Target, isopentenyl-diphosphate delta-isomerase: MEKVILVDERDNIVGTMEKLEAHKKGLLHRAFSILLFNSKGELLLQKRAASKYHSAGLWTNACCSHPLPEESMEHATRRKLLQEMGIDLQPEYAYKFIYKARLDNDLTEHELDHVFTAVFDGTPVINTDEVEAWKYIDIASLKQDIADNPDHYTFWFKLILDHPELALLPV

Starting antibody Fv, with heavy (HC) and light (LC) chains each numbered sequentially: VH: QVQLVQSGAEVKKPGASVKVSCKASGYTYINYWTNWVRQAPGQGLEWMGEILFDSGAAYYDEKFQGRVTMTRDTSISTAYMELSRLRSDDTAVYYCAREKNSKGKHENYWGQGTTVTVSS VL: DIQMTQSPSFLSASVGDRVTITCRASQSVLGFLAWYQQKPEKAPKRLIYKATSLDSGVPSRFSGSGSGTEFTLTISSLQPEDFATYYCQQLIYLRDTFGQGTKLEIK

Co-folded model of the target and the binder:
Amino acid sequence: MEKVILVDERDNIVGTMEKLEAHKKGLLHRAFSILLFNSKGELLLQKRAASKYHSAGLWTNACCSHPLPEESMEHATRRKLLQEMGIDLQPEYAYKFIYKARLDNDLTEHELDHVFTAVFDGTPVINTDEVEAWKYIDIASLKQDIADNPDHYTFWFKLILDHPELALLPV
Amino acid sequence: QVQLVQSGAEVKKPGASVKVSCKASGYTYINYWTNWVRQAPGQGLEWMGEILFDSGAAYYDEKFQGRVTMTRDTSISTAYMELSRLRSDDTAVYYCAREKNSKGKHENYWGQGTTVTVSS
Amino acid sequence: DIQMTQSPSFLSASVGDRVTITCRASQSVLGFLAWYQQKPEKAPKRLIYKATSLDSGVPSRFSGSGSGTEFTLTISSLQPEDFATYYCQQLIYLRDTFGQGTKLEIK
């Protein structure tokens, strides 16, 4: 069973827990989100596979997941990006923030989310066990589509896009 | 029907500690978050922190870090909030609150409040 | 730190009036916002969750709207029992931050 790293509000490790149990209890744990831009400034999105236990079939950033116990964020981000999107690169840390979303399905997303970025101009090779589809989209079109179809996107992706720290990132 | 019953009013001197209790009745399930919120006289609501009743994991607002401790006793369905090194500006009504979020139903329960007065 | 700012801080109105209270977040909270009513010497009572959803047993004259950074609580026809203080609360970031409150009094 996959375990996640439990943390306090200051990102100090306080234990480990099985991933589904952490989400059922709403305990704060480490997570990461990877934003990939091409050289034209378009964002690479993934559509979550229908088999995911929450937010299945929704569009989101290039990759989001959790480090394993004793795994560095650098190792975890590279590992999952390769596993899900077939992209082998080291994303760069940008910022982190905490959210707690109390969902209707008896799950809570309580995460200390570490946002990473990188430039990628290629074509992903998706792992269809995890990812149903991919696309590049410019930011203006993305924001318009979120406005028109908000239920097509994960809530954490919308938080990341609206976060003030995103606007401070180098272009 | 869920009820949250809090301990009675307290009068304390500066530098002392206070421990407020919040007993739940009407169900036995323990996988809920209990929030603590205070309200100084004539002021608004101020979130202090939360505790998961099952595990005892607690998260505090930075303002209270180092002075607040939240605990629980699962055998008597009771959550506790302890505030140490009291100051006159800790005079407030202290509330416990719980959220239940299942199957498209959202419930929010509050205790009756516990008045804590800090005066020399 | 996210700040929740309500306006107005004080509102005087008559029975039967339509009133609106606004809540602004310093950064997006999407739809993770609640509205509370508090009468003197009573615990708060939640009226609205997820910005627009009415709690069980809350009269239909109450409604919530908005998303992102701007939210509104509306009372369509004010009743005598609606004179109270109203608070918004964001529920997506670590600290479940309240607005400073809006006191609604009878004119």
């Amino acid at each position: 069973m996959e375990k996640v790293i439990l943390v306090d509000e200051r990102d100090n490790i306080v234990g480990t827990m099985e991933k589904l149990e952490a989400h059922k209890k709403g305990l704060l744990h480490r997570a990461f989100s990877i934003l990939l831009f091409n050289s034209k400034g378009e964002l690479l999105l993934q559509k979550r596979a229908a088999s995911k236990y929450h937010s299945a079939g929704l569009w989101t950033n290039a990759c989001c997941s959790h480090p394993l116990p004793e795994e560095s964020m650098e190792h975890a981000t590279r590992r999952k990006l390769l596993q899900e999107m077939g992209i082998d690169l080291q994303p760069e840390y940008a910022y982190k923030f905490i959210y707690k979303a109390r969902l209707d399905n008896d799950l809570t997303e309580h995460e200390l989310d570490h946002v990473f970025t990188a430039v990628f101009d290629g074509t992903p090779v998706i792992n269809t066990d995890e990812v149903e589809a991919w696309k590049y989209i410019d930011i203006a079109s993305l924001k318009q589509d979120i406005a028109d179809n908000p239920d097509h996107y994960t809530f954490w992706f919308k938080l990341i896009l609206d976060h003030p720290e995103l606007a401070l990132l180098p272009v | 029907q869920v009820q949250l019953v809090q301990s009675g009013a307290e009068v304390k001197k500066p530098g002392a500690s206070v421990k407020v209790s919040c007993k739940a009745s009407g169900y036995t399930y323990i996988n809920y978050w209990t929030n603590w919120v205070r309200q100084a006289p004539g002021q608004g609501l101020e979130w202090m922190g939360e505790i998961l009743f099952d595990s005892g994991a607690a998260y505090y607002d930075e303002k209270f870090q180092g002075r607040v401790t939240m605990t629980r006793d699962t055998s008597i369905s009771t959550a506790y909030m302890e505030l140490s090194r009291l100051r006159s500006d800790d005079t407030a009504v202290y509330y416990c609150a719980r959220e239940k979020n299942s199957k498209g139903k959202h419930e929010n329960y509050w205790g009756q409040g516990t008045t804590v007065t800090v005066s020399s | 730190d996210i700040q929740m700012t309500q306006s107005p801080s004080f509102l005087s109105a008559s029975v039967g009036d339509r009133v609106t209270i606004t809540c602004r977040a310093s950064q997006s909270v999407l739809g993770f916002l609640a509205w509370y009513q508090q009468k003197p010497e009573k615990a708060p009572k939640r009226l609205i969750y997820k910005a627009t959803s009415l709690d069980s047993g809350v009269p239909s004259r109450f409604s919530g709207s908005g998303s992102g950074t701007e939210f509104t609580l509306t009372i369509s026809s004010l009743q005598p029992e609606d004179f109270a203080t109203y608070y918004c609360q964001q529920l997506i970031y670590l600290r479940d931050t309240f607005g400073q409150g809006t006191k609604l009094e009878i004119k």

Every structure and effect reported here comes from a prediction of the interface, not from measurement.

## Design 1: HC 34

The first mutation is T to I at HC position 34, a CDR-H1 residue with no stable target contact. Computed binding goes down, so the starting sequence remains the working design. The isoleucine also stays off the target. Despite new LC contacts, neighboring HC W33 loses its hydrogen bond to the target K25 backbone, and both it and HC L52 leave target L27, suggesting that the bulkier residue shifts the loop.

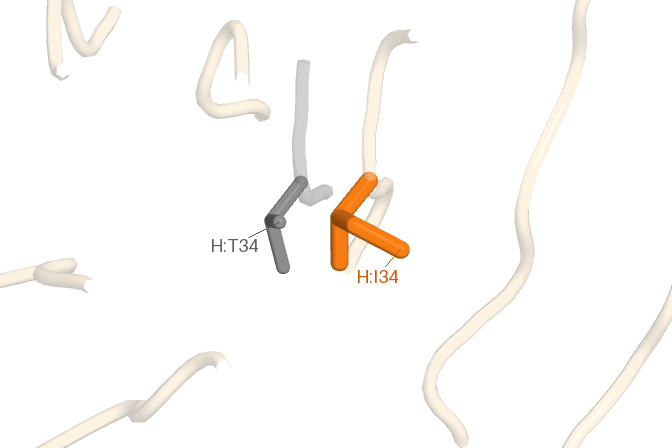
T to I at HC position 34, with the old side chain gray and the new orange; target residues, blue in other close-ups, are too distant to appear. Dashes in these pictures mark polar contacts in a single prediction; some don't hold up in repeat predictions, and the text doesn't count them.

## Design 2: LC 91 and 95

CDR-L3 takes L to T at position 91 and R to Y at position 95. The LC L91 backbone hydrogen-bonds to target R102, while LC R95 has no consistent partner. The pair is predicted to bind far worse and is dropped. No reliable arrangement of the complex emerges, and neither mutation can be singled out.

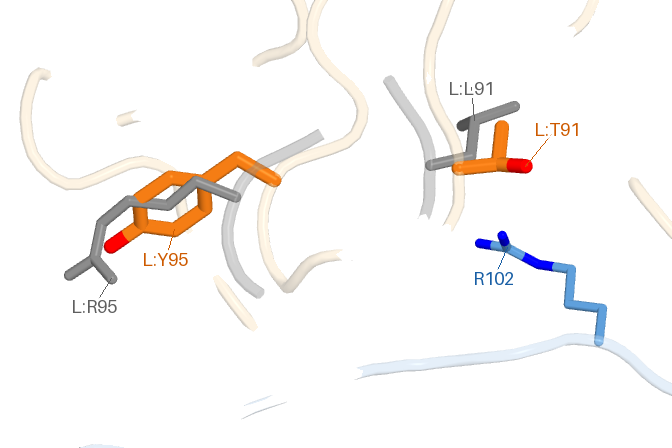
L to T at LC position 91 and R to Y at LC position 95, with target R102.

## Design 3: LC 92 and 94

This design combines I to L at LC position 92 with L to F at LC position 94. LC I92 lies against target Y99, A101 and L159 and shares a backbone hydrogen bond with target K100; LC L94 touches target E9 and I98. The combination is computed to be strongly unfavorable and is discarded. The binder's placement becomes uncertain; altered branching or the larger ring may spoil a close fit.

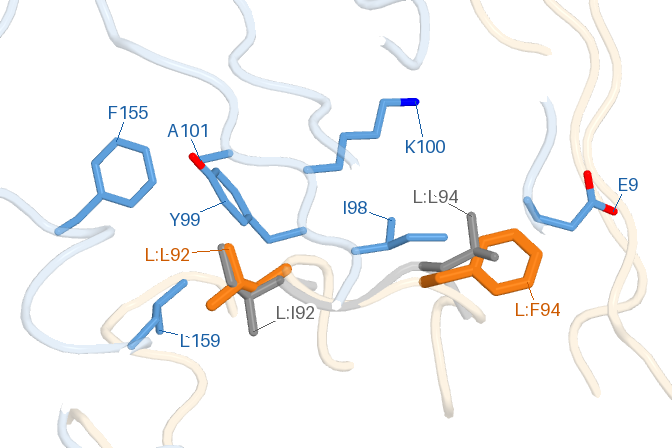
I to L at LC position 92 and L to F at LC position 94, with target E9, I98, Y99, A101 and L159.

## Design 4: HC 31 and 59

The HC mutations are N to H at position 31 and Y to H at position 59. HC N31 grazes target K24 and K25, while HC Y59 contacts target E9, L28 and H110 and hydrogen-bonds to the L28 backbone. Computed binding falls sharply, and neither is kept. Without a dependable structure, loss of the tyrosine's contacts is only a plausible cause.

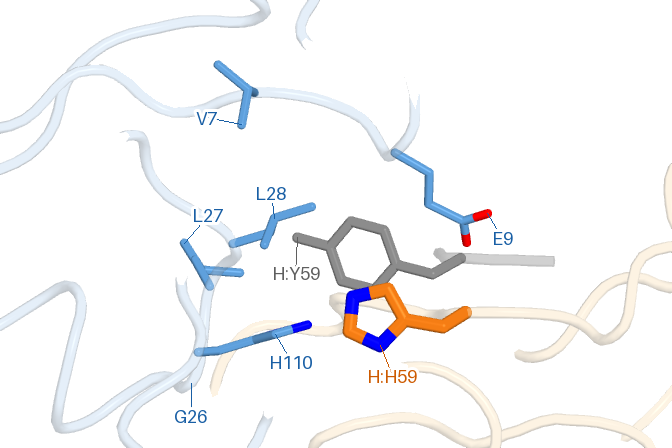
Y to H at HC position 59, near target E9, L28 and H110.

## Design 5: HC 52 and LC 93

L to N at HC position 52 accompanies Y to Q at LC position 93. The leucine rests on target K25 and L27, the tyrosine on target F97. This design is predicted to bind much worse and is set aside. It cannot be placed with confidence; both mutations remove nonpolar surface, so either could be responsible.

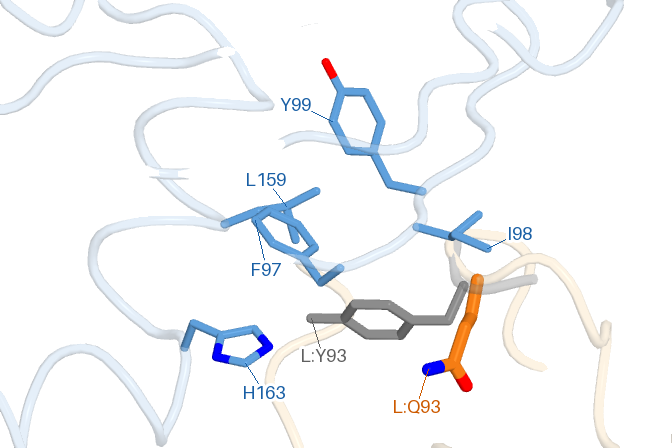
Y to Q at LC position 93, near target F97, Y99 and L159.

## Design 6: LC 31 and 95

G to D at LC position 31 joins R to Y at LC position 95. Neither original residue holds a target contact. Computed binding goes up, and both enter the working design. The replacements make no lasting contact either. LC Y93 gains target L159, while HC Y60 loses its hydrogen bond to target E9 and LC K50 its salt bridge to target D104. These shifts do not clearly explain the gain.

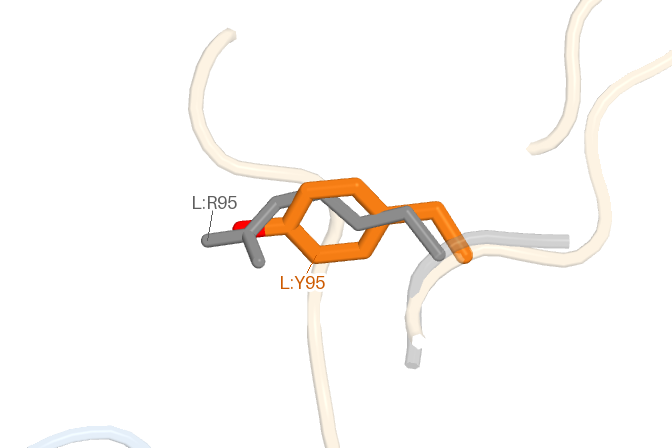
R to Y at LC position 95, with no target residue close enough to draw.

## Design 7: HC 99 and LC 92

Here E to D at HC position 99 comes with I to L at LC position 92. The glutamate forms a salt bridge with target R102; the isoleucine contacts target Y99, K100, A101, F155 and L159. Computed binding drops steeply, and the working design stands. HC D99 loses the bridge, probably because it is shorter, and LC L92 loses target F155. Either loss may outweigh a new backbone hydrogen bond between HC N101 and target D106.

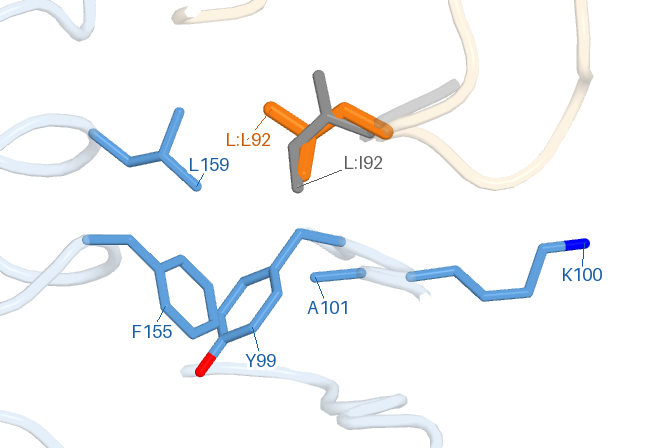
I to L at LC position 92, among target Y99, K100, A101, F155 and L159.

## Design 8: LC 27

Q to W at LC position 27 replaces a CDR-L1 residue lying against target P164. Computed binding is essentially unchanged, and the glutamine stays. Tryptophan meets the same proline and finds no further partner, so its extra surface apparently adds little.

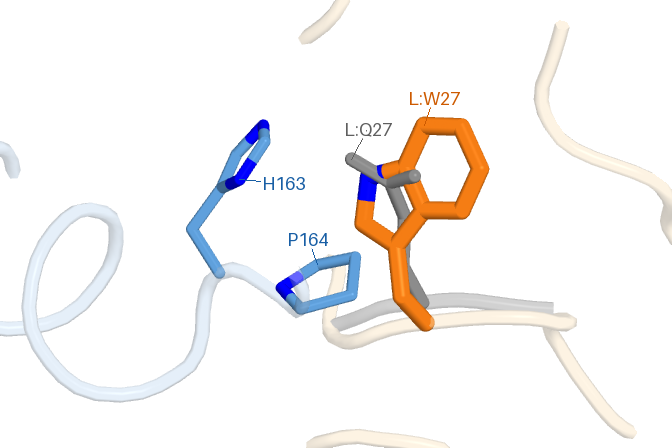
Q to W at LC position 27, beside target H163 and P164.

## Design 9: HC 50

E to R at HC position 50 changes a CDR-H2 residue that forms salt bridges with target K100 and R102. The mutation is computed to be highly unfavorable and is not retained. No trustworthy binding geometry remains, most likely because a long, positive side chain now faces two positive target residues.

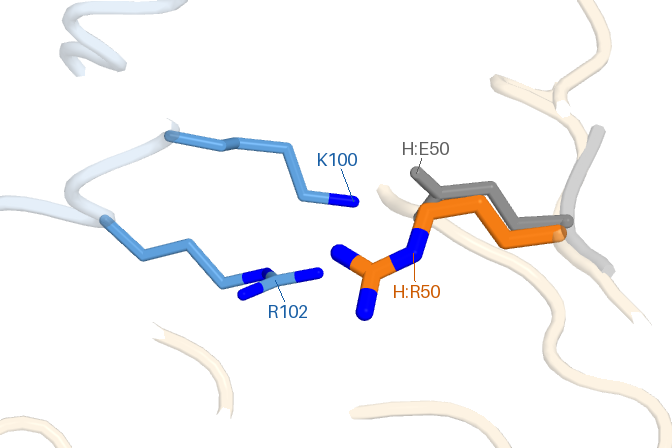
E to R at HC position 50, overlaid on the earlier design's pose, with target K100 and R102.

## Design 10: LC 91

The mutation is L to Y at LC position 91, whose backbone hydrogen-bonds to target R102. The design is predicted to bind worse, so leucine remains. Tyrosine loses that bond and only brushes target K100; its ring may displace the backbone.

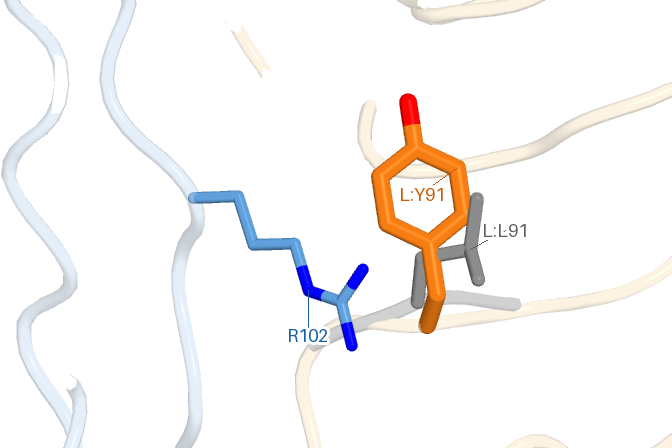
L to Y at LC position 91, beside target R102.

## Design 11: HC 31 and LC 30

N to S at HC position 31 is paired with L to W at LC position 30. The asparagine just reaches target K24, while the leucine sits against target helix residues F155, K158 and L159. Computed binding goes far down, and both are dropped. The modelled complex is unreliable. Tryptophan may be too large for the helix surface, though its effect is not isolated.

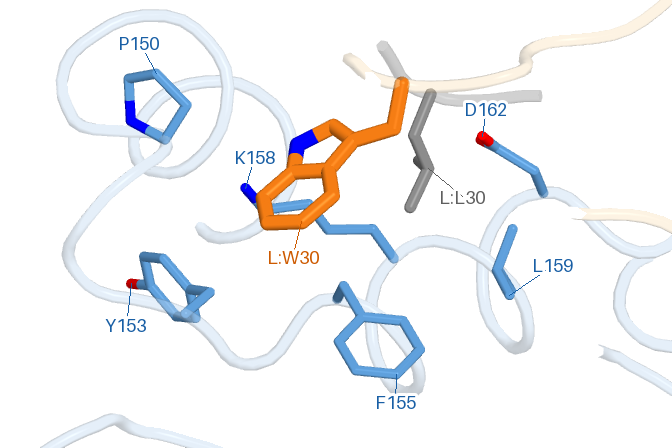
L to W at LC position 30, near target F155, K158 and L159.

## Design 12: HC 101

N to Y at HC position 101 alters a CDR-H3 residue in glancing contact with target R102, L103, D104 and D106. It is computed to be favorable and joins the working design. The tyrosine settles against target R102, plausibly giving the arginine a broad surface to lie on. HC Y60 regains its hydrogen bond to target E9, although HC E50 loses its bridge to target R102.

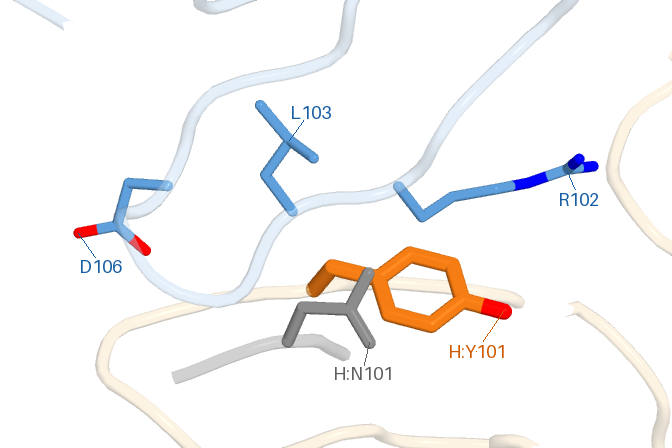
N to Y at HC position 101, with target R102, L103 and D106.

## Design 13: HC 31 and 103

The HC takes N to Y at position 31 and K to F at position 103. The asparagine lightly touches target K24 and K25, the lysine target D104 and D106. The result is predicted to bind far worse and is discarded. HC Y31 has no stable contact, while HC F103 meets target D106 and forms a backbone hydrogen bond with target D104. The contacts do not explain so large a decline, though losing a positive charge beside acidic residues may contribute.

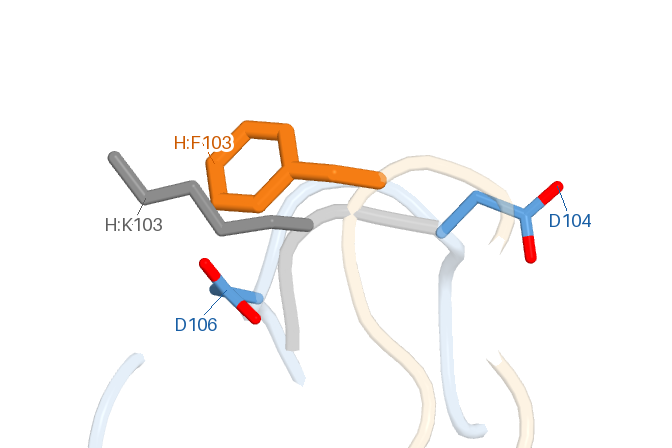
K to F at HC position 103, with target D104 and D106.

## Design 14: LC 91

L to T at LC position 91 now appears alone. The leucine both leans on target R102 and hydrogen-bonds to it through the backbone. Computed binding goes down, and leucine is kept. Threonine loses both interactions and only skims target K100, while HC W33 trades target K25 and L27 for R102. Since larger and smaller replacements both lose the bond, leucine's shape probably positions the backbone.

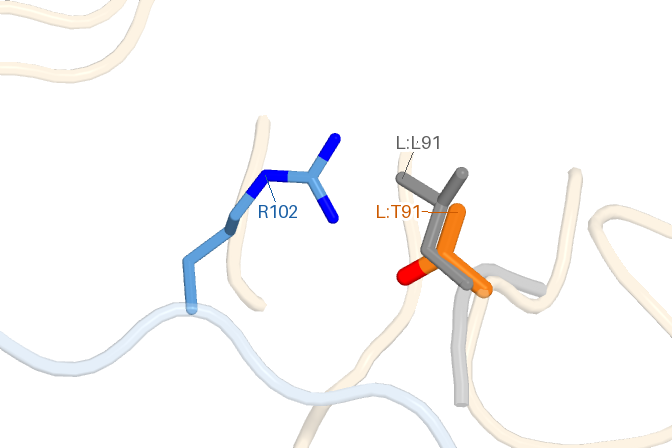
L to T at LC position 91, beside target R102.

## Design 15: HC 100 and LC 94

K to R at HC position 100 comes with L to Q at LC position 94. The lysine has no regular target partner; the leucine touches target E9 and I98. The pair is predicted to bind better and is carried forward. HC R100 forms a salt bridge with target D106. LC Q94 keeps the leucine's contacts and adds hydrogen bonds to target H110 and, through its backbone, target K100, which also gains a bridge to LC D96. Better polar pairing likely helps, but the credit cannot be divided.

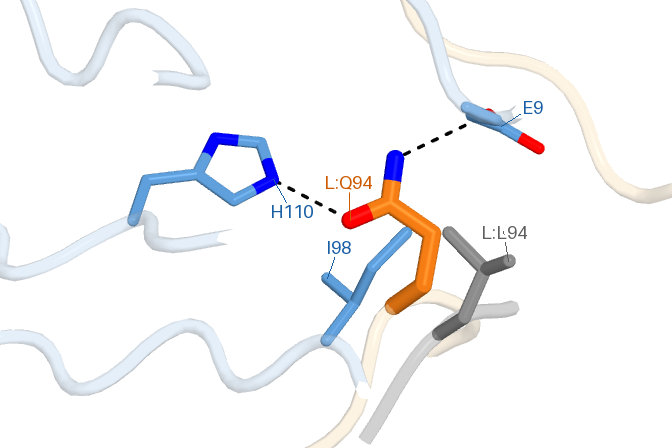
L to Q at LC position 94, with target E9, I98 and H110.

## The final design and the target's preferences

Design 15 is the best overall and is predicted to bind far better than the start. It carries HC R100 and Y101 with LC D31, Q94 and Y95.

Final sequence: VH: QVQLVQSGAEVKKPGASVKVSCKASGYTYINYWTNWVRQAPGQGLEWMGEILFDSGAAYYDEKFQGRVTMTRDTSISTAYMELSRLRSDDTAVYYCARERYSKGKHENYWGQGTTVTVSS VL: DIQMTQSPSFLSASVGDRVTITCRASQSVLDFLAWYQQKPEKAPKRLIYKATSLDSGVPSRFSGSGSGTEFTLTISSLQPEDFATYYCQQLIYQYDTFGQGTKLEIK

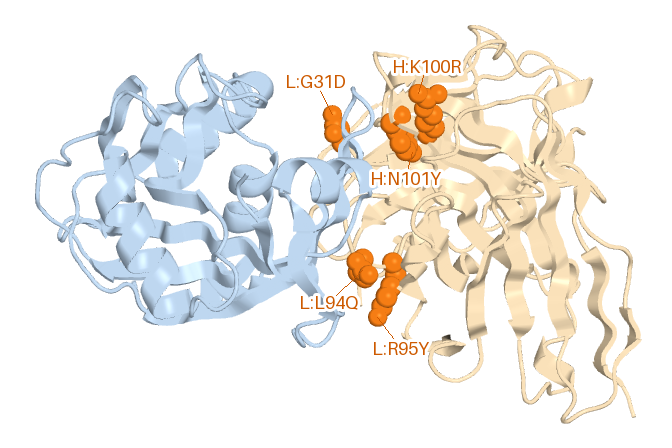
The final complex, with the target pale blue, the binder pale orange and side chains that differ from the start as orange spheres.

The predictions favor a binder organized around target strand residues K100 and R102, with acidic side chains at HC 50 and LC 96, tyrosine at HC 101 and leucine at LC 91. Evidence from paired mutations also supports glutamate at HC 99, arginine at HC 100 facing target D106, and glutamine at LC 94 facing target H110.

Around this center, they favor keeping LC L30, I92 and Y93 on the nonpolar surface formed by target F97, A101, F155 and L159, with HC L52 against target K25 and HC Y59 against target L28 and H110. These positions change only in pairs, so their individual importance is less certain.

The clearest things to avoid are a positive charge at HC 50, tyrosine or threonine at LC 91, and isoleucine at HC 34. Extra aromatic bulk is no general remedy: it improves computed binding at HC 101, but adds nothing at LC 27 and accompanies large declines at LC 30, LC 94 and HC 103.